Nanobody variants against a Streptosporangiaceae seryl-tRNA synthetase

A helical surface that mixes exposed hydrocarbon with acidic side chains poses an awkward problem: a binder has to cover the greasy parts without stranding charges away from water. The target here, a sequence from Streptosporangiaceae seryl-tRNA synthetase, offered such a surface. All structures and binding effects below were computed, not measured.

Target sequence: MSTDDELRQVEEDLARLRAQNKEVREQIGDIGATDPIEIGAMIAMADEQEQLINELERRRDELRRRLTQS

Starting nanobody: QWQLVESGGGLVQAGGSLRLSCTASGFTISTVTMGWYRQTAGNEREWVAAIIFIDILAYADSVKGRFTISRDNAKNTVYLQMNSLKPEDTAVYYCAAKVYSRGPYYTLKKYWGQGTPVTVSS

Folding the sequences together gives this model.
Amino acid sequence: MSTDDELRQVEEDLARLRAQNKEVREQIGDIGATDPIEIGAMIAMADEQEQLINELERRRDELRRRLTQS
Amino acid sequence: QWQLVESGGGLVQAGGSLRLSCTASGFTISTVTMGWYRQTAGNEREWVAAIIFIDILAYADSVKGRFTISRDNAKNTVYLQMNSLKPEDTAVYYCAAKVYSRGPYYTLKKYWGQGTPVTVSS
Repeated sequence: MSTDDELRQVEEDLARLRAQNKEVREQIGDIGATDPIEIGAMIAMADEQEQLINELERRRDELRRRLTQS
Repeated sequence: QWQLVESGGGLVQAGGSLRLSCTASGFTISTVTMGWYRQTAGNEREWVAAIIFIDILAYADSVKGRFTISRDNAKNTVYLQMNSLKPEDTAVYYCAAKVYSRGPYYTLKKYWGQGTPVTVSS
């Protein structure tokens, strides 16, 4: 539960989510228009991942600030 | 549990109209991508119409100008208004929802109704 441990976990989650988001957005570009309902579901997933990435980036920055101010 | 129930199919003469309904239970229709597919014997299901996100409507070229998809969030129901029907529209029509589950491995979940048969006679 240390700030260092939490920062490491957040950075690991960011790396995973960024890689997943990149792969999903590349798949959207490759699929074509044969199933718009499935493409819509993929876009919704990619947007949710991006929102989660943004939340974790803010948390990461807060944790880094705490470590530099102690 | 998620369920989709279609109704409104039947037999109609060419040039006629039908309205299909799909009532959802177990989830709110505005939170998922939904639409209609159809299937003829010996073929794969083909996409017909979609509501994507809040208000993006999409149609297969073969039905544009004749079919209209809509929804009523208060009734948790999606509709397909089918006008100027042709014998080629004869199929079993399926309501569907598709969504990716959260987790370390995003998995596409597909939900289908039982299907409602539509026959368009010449």

Numbering is sequential along each chain, not an antibody scheme. Residues belong to the nanobody unless labelled as the target's, and the parent sequence means the best design at that point.

The first trial combined T33N and K98A. T33 in CDR1 had rested on target I37 and G40, while K98 in CDR3 had formed salt bridges with target D35 and E38. The predicted verdict was an impaired binder. No reliable pose emerged, so neither mutation could be singled out.

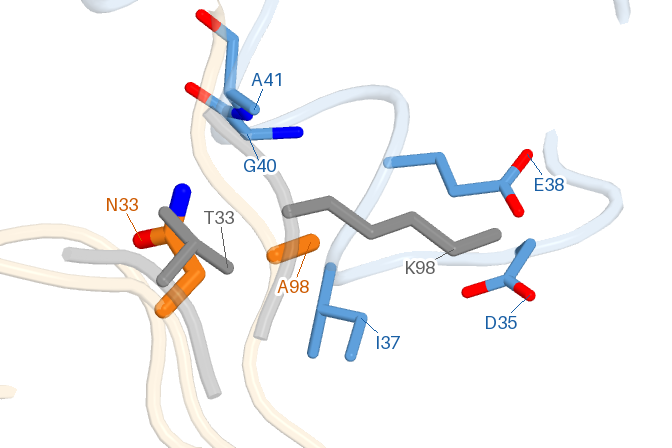
T33N and K98A near target D35, I37 and E38, with old side chains gray, new ones orange and target residues blue. Dashes in these pictures mark polar contacts in a single prediction; the description keeps to bonds found in a majority of the models.

Next came M34K and P104E. M34 had grazed target I37, and P104 had made a backbone hydrogen bond with target Q20. The variant's computed hold was weaker, and its placement uncertain. Position 34 usually faces a nanobody's core, where a charge may have been costly.

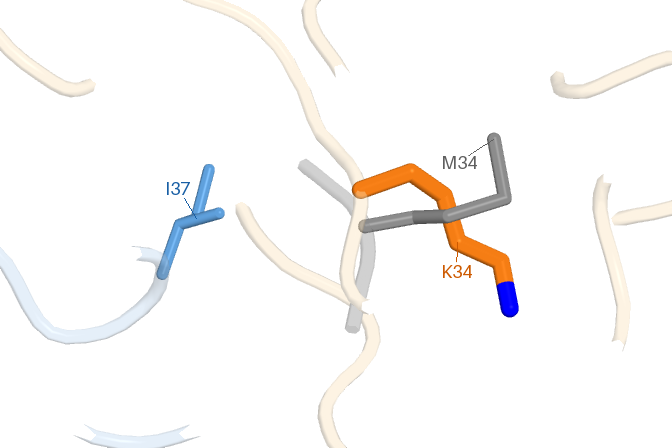
M34K beside target I37.

R102K and Y106W changed two CDR3 residues, one paired with target E48 and the other lying against target M45 and Q49. The pair likely won on binding and became the parent sequence. K102 kept the salt bridge, while W106 additionally reached target E48 and L52. The larger ring plausibly covered more of the helix, though neither mutation was tested alone.

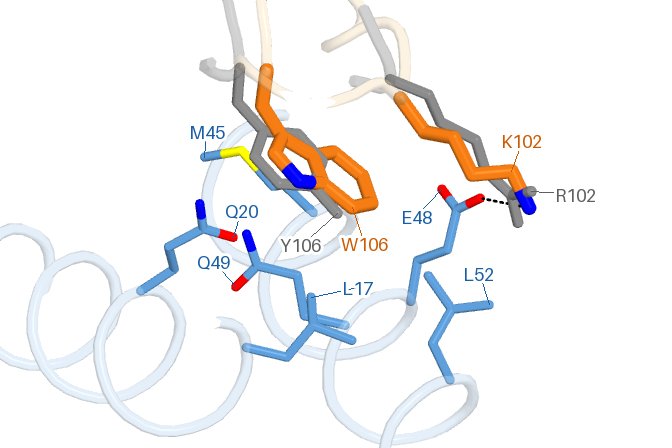
R102K and Y106W with target M45, E48, Q49 and L52.

T33N was then paired with L108I in CDR3. T33 had touched target I37 and G40, and L108 had leaned on target E38. Once both were introduced, the modelled interaction strengthened greatly, and both were carried forward. N33 made only glancing contact, but I108 sat on target A41, M42 and M45, while Y100 shifted from target A41 and M42 to target A44. I52 and F53 gained contacts too, suggesting a broader resettling onto nonpolar surface.

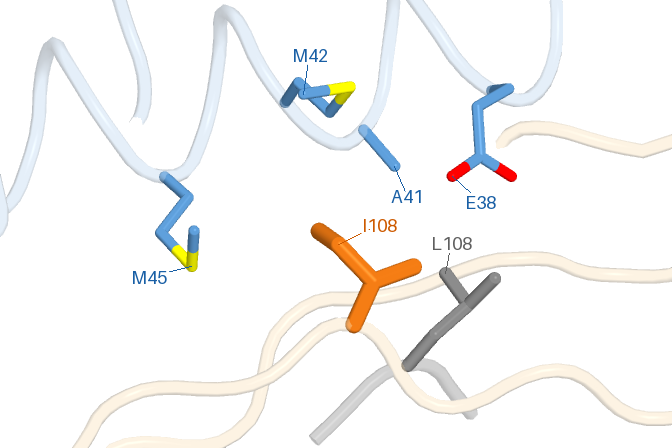
L108I with target E38, A41, M42 and M45.

V99T altered a CDR3 residue that had only brushed target A41. This binder was predicted to engage more tightly than the parent sequence, and replaced it. T99 was just as peripheral, so its contacts did not explain the gain.

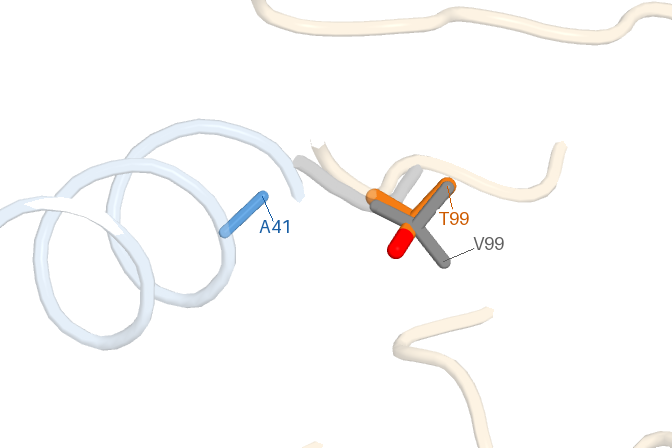
V99T beside target A41.

N33E and M34T followed in CDR1, where N33 now rested on target I37 and M34 skimmed it. Predicted binding strength shrank sharply, with no dependable pose. A carboxylate near target D35 and E38 may have been repelled, or losing the methionine may have disturbed the fold.

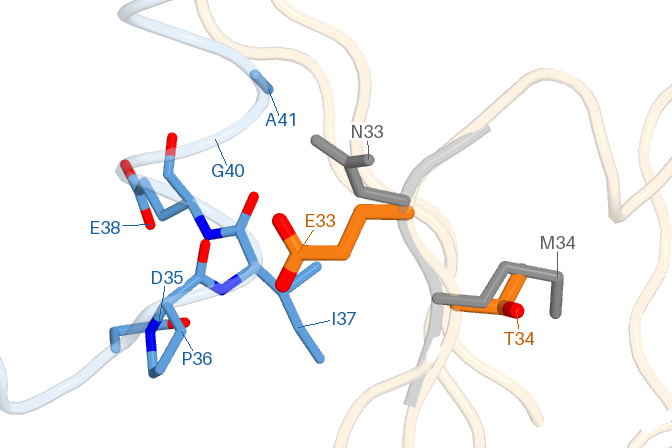
N33E and M34T laid onto the parent's pose near target D35, I37 and E38.

Y105T and W106F made two CDR3 side chains smaller. Y105 had lain against target R16, and W106 against target L17, M45, E48 and Q49. The computed verdict was a poorer binder. F106 kept those partners and a backbone hydrogen bond with target Q20, whereas T105 lost target R16. Either that loss or the smaller ring at 106 could have been responsible.

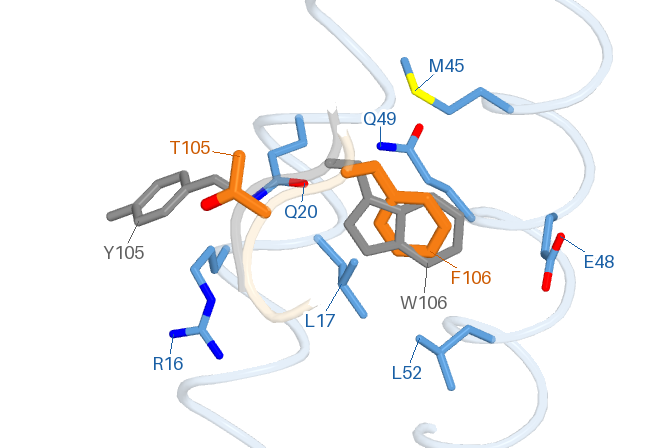
Y105T and W106F with target R16, L17, Q20 and M45.

K98A was tried alone, replacing the lysine that bridged target D35 and E38 and touched target I37. The predicted hold was essentially unchanged, and the parent sequence stayed. A98 still met target I37, although W47 and A50 no longer did. K110 gained a salt bridge with target D35, and N33 a hydrogen bond to the backbone of target I37, which may have compensated. Since N33 with A98 had lost in the first trial, the surrounding sequence apparently mattered.

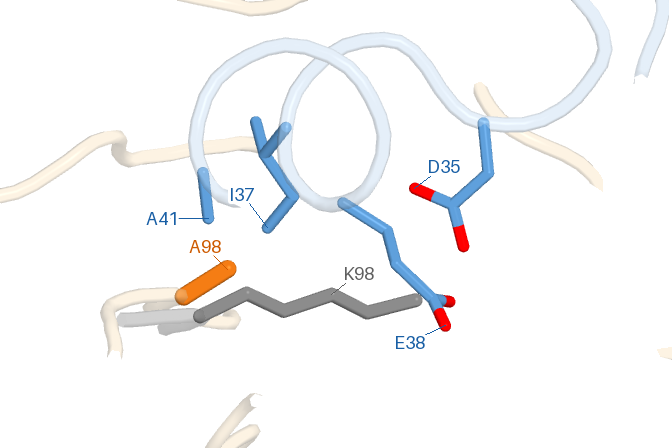
K98A with target D35, I37, E38 and A41.

Y100M and W106Q exchanged two aromatics for flexible chains. Y100 had covered target A44 and M45 and hydrogen-bonded to target E48, while W106 had spanned target L17, M45, E48 and Q49. Against the parent sequence, the variant likely lost by a wide margin. It could not be placed reliably, perhaps because both rings around target M45 were gone.

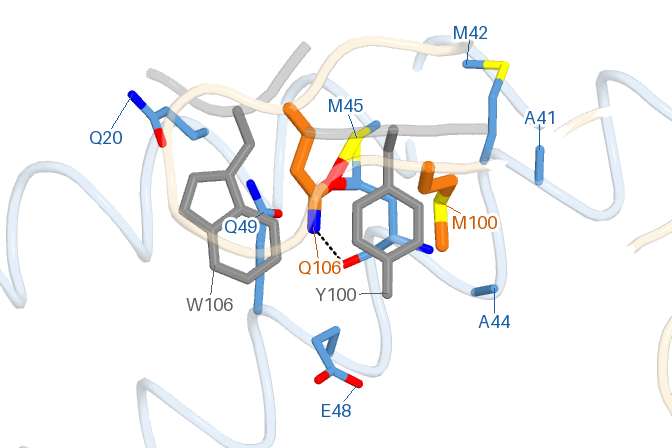
Y100M and W106Q with target A44, M45, E48 and Q49.

K98N again replaced the lysine paired with target D35 and E38. With it introduced, the modelled interaction weakened. N98 retained only target I37. Alanine had given up the same salt bridges without penalty, so a likelier cost was placing a polar amide against hydrocarbon.

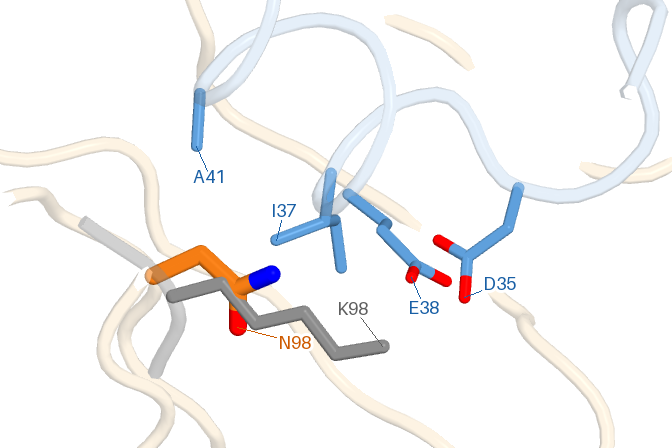
K98N with target D35, I37 and E38.

F53H changed the CDR2 ring lying over target G40 and I43. The variant was expected to bind about as tightly as the parent sequence, which was retained. H53 found no consistent partner, suggesting that this contact contributed little.

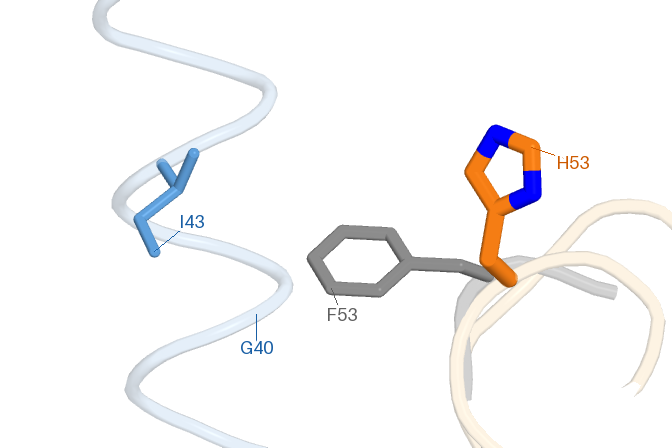
F53H near target G40 and I43.

A50W and W106E came together. A50 in CDR2 had touched target I37, and W106 had covered the patch around target L17 and M45. Computed binding strength fell steeply, leaving no trustworthy pose. Crowding at position 50 and repulsion between E106 and target E48 were both plausible causes.

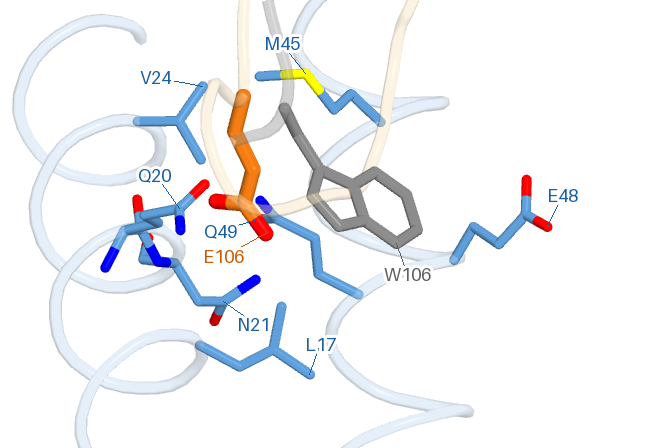
W106E laid onto the parent's pose near target L17, M45, E48 and Q49.

I108L restored leucine where isoleucine had contacted target A41, M42 and M45. The predicted verdict was an equivalent binder, and I108 stayed. Leucine reached the same residues, which suggested that the earlier large gain owed more to T33N than to L108I.

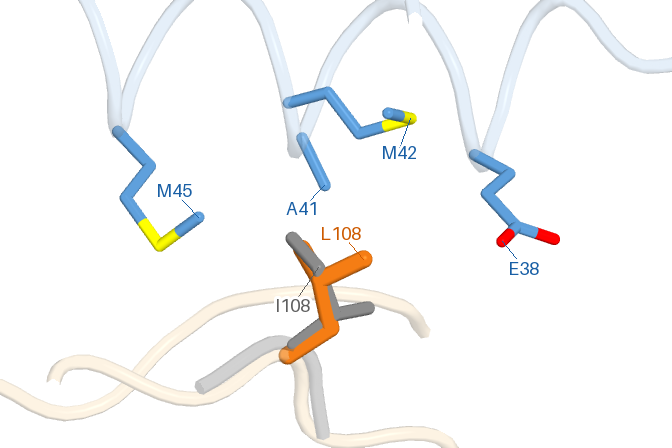
I108L with target A41, M42 and M45.

G35Y and F53I replaced a CDR1 glycine at the fringe of target I37 and the ring on target G40 and I43. The modelled hold was far weaker, with no settled pose. Because position 53 had tolerated histidine, the bulk at 35 was the stronger suspect, though isoleucine was not cleared.

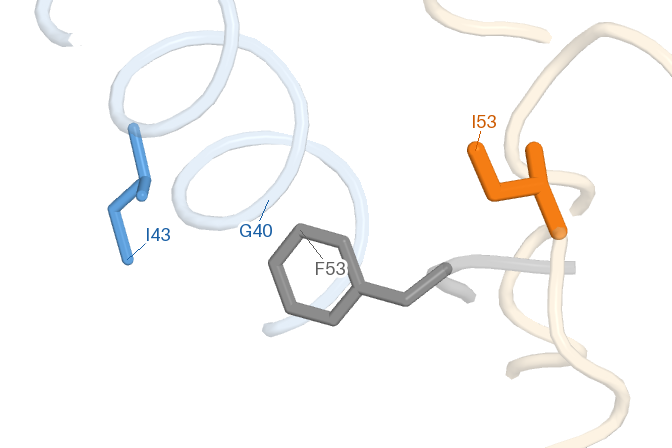
F53I laid onto the parent's pose near target G40 and I43.

I52V and Y100L changed a CDR2 contact with target P36 and I37 and the tyrosine on target A44, M45 and E48. The pair likely lost heavily to the parent sequence. No credible pose was available, but losing the tyrosine's ring and hydroxyl may have hurt, as may shortening I52.

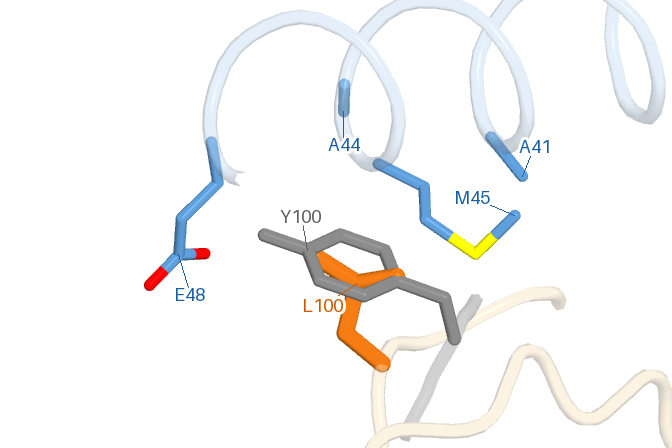
Y100L laid onto the parent's pose near target A44, M45 and E48.

N33D and P104L replaced the asparagine on target I37 and the proline making backbone hydrogen bonds with target R16 and Q20. Once they were introduced, the predicted interaction weakened greatly and the pose became uncertain. An acid at 33 may again have been repelled, or CDR3 may have needed the proline's rigidity.

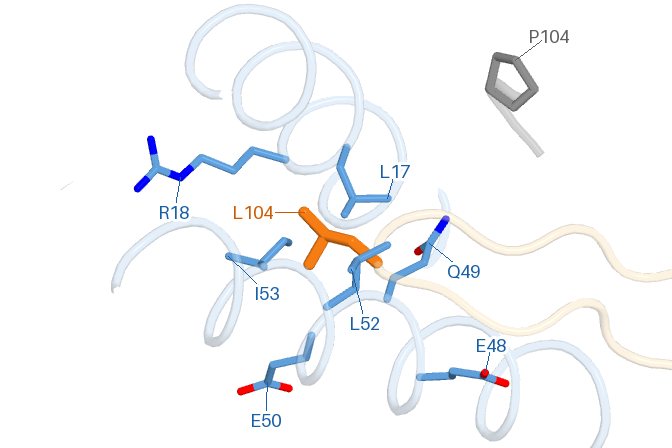
P104L laid onto the parent's pose near target L17, E48, Q49 and L52.

The best design overall carried T33N, V99T, R102K, Y106W and L108I. It was predicted to bind far better than the start, with a confidently modelled interface.

Final sequence: QWQLVESGGGLVQAGGSLRLSCTASGFTISTVNMGWYRQTAGNEREWVAAIIFIDILAYADSVKGRFTISRDNAKNTVYLQMNSLKPEDTAVYYCAAKTYSKGPYWTIKKYWGQGTPVTVSS

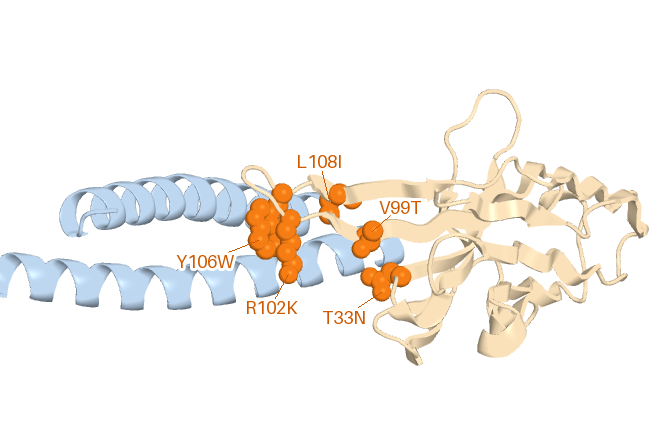
The final complex, with the target pale blue, the nanobody pale orange and side chains that differ from the start as orange spheres.

The predictions favored an aromatic CDR3 spread across the target's helices: Y100 and W106 around target M45, and Y105 on target R16, with P104 supplying backbone hydrogen bonds. Either isoleucine or leucine served at 108, and threonine beat valine at 99. A second cluster, N33, Y37, W47, A50 and I52, enclosed target I37, while position 53 accepted phenylalanine or histidine. Lysines at 98, 102 and 110 met the target's acids, although 98 also tolerated alanine.

The things to avoid, by these predictions, were asparagine at 98, acids at 33, 104 or 106, bulky rings at 35 or 50, and replacing M34, P104 or the CDR3 aromatics at 100, 105 and 106. Apart from K98N, those warnings came from paired mutations, so each individual assignment remained an inference.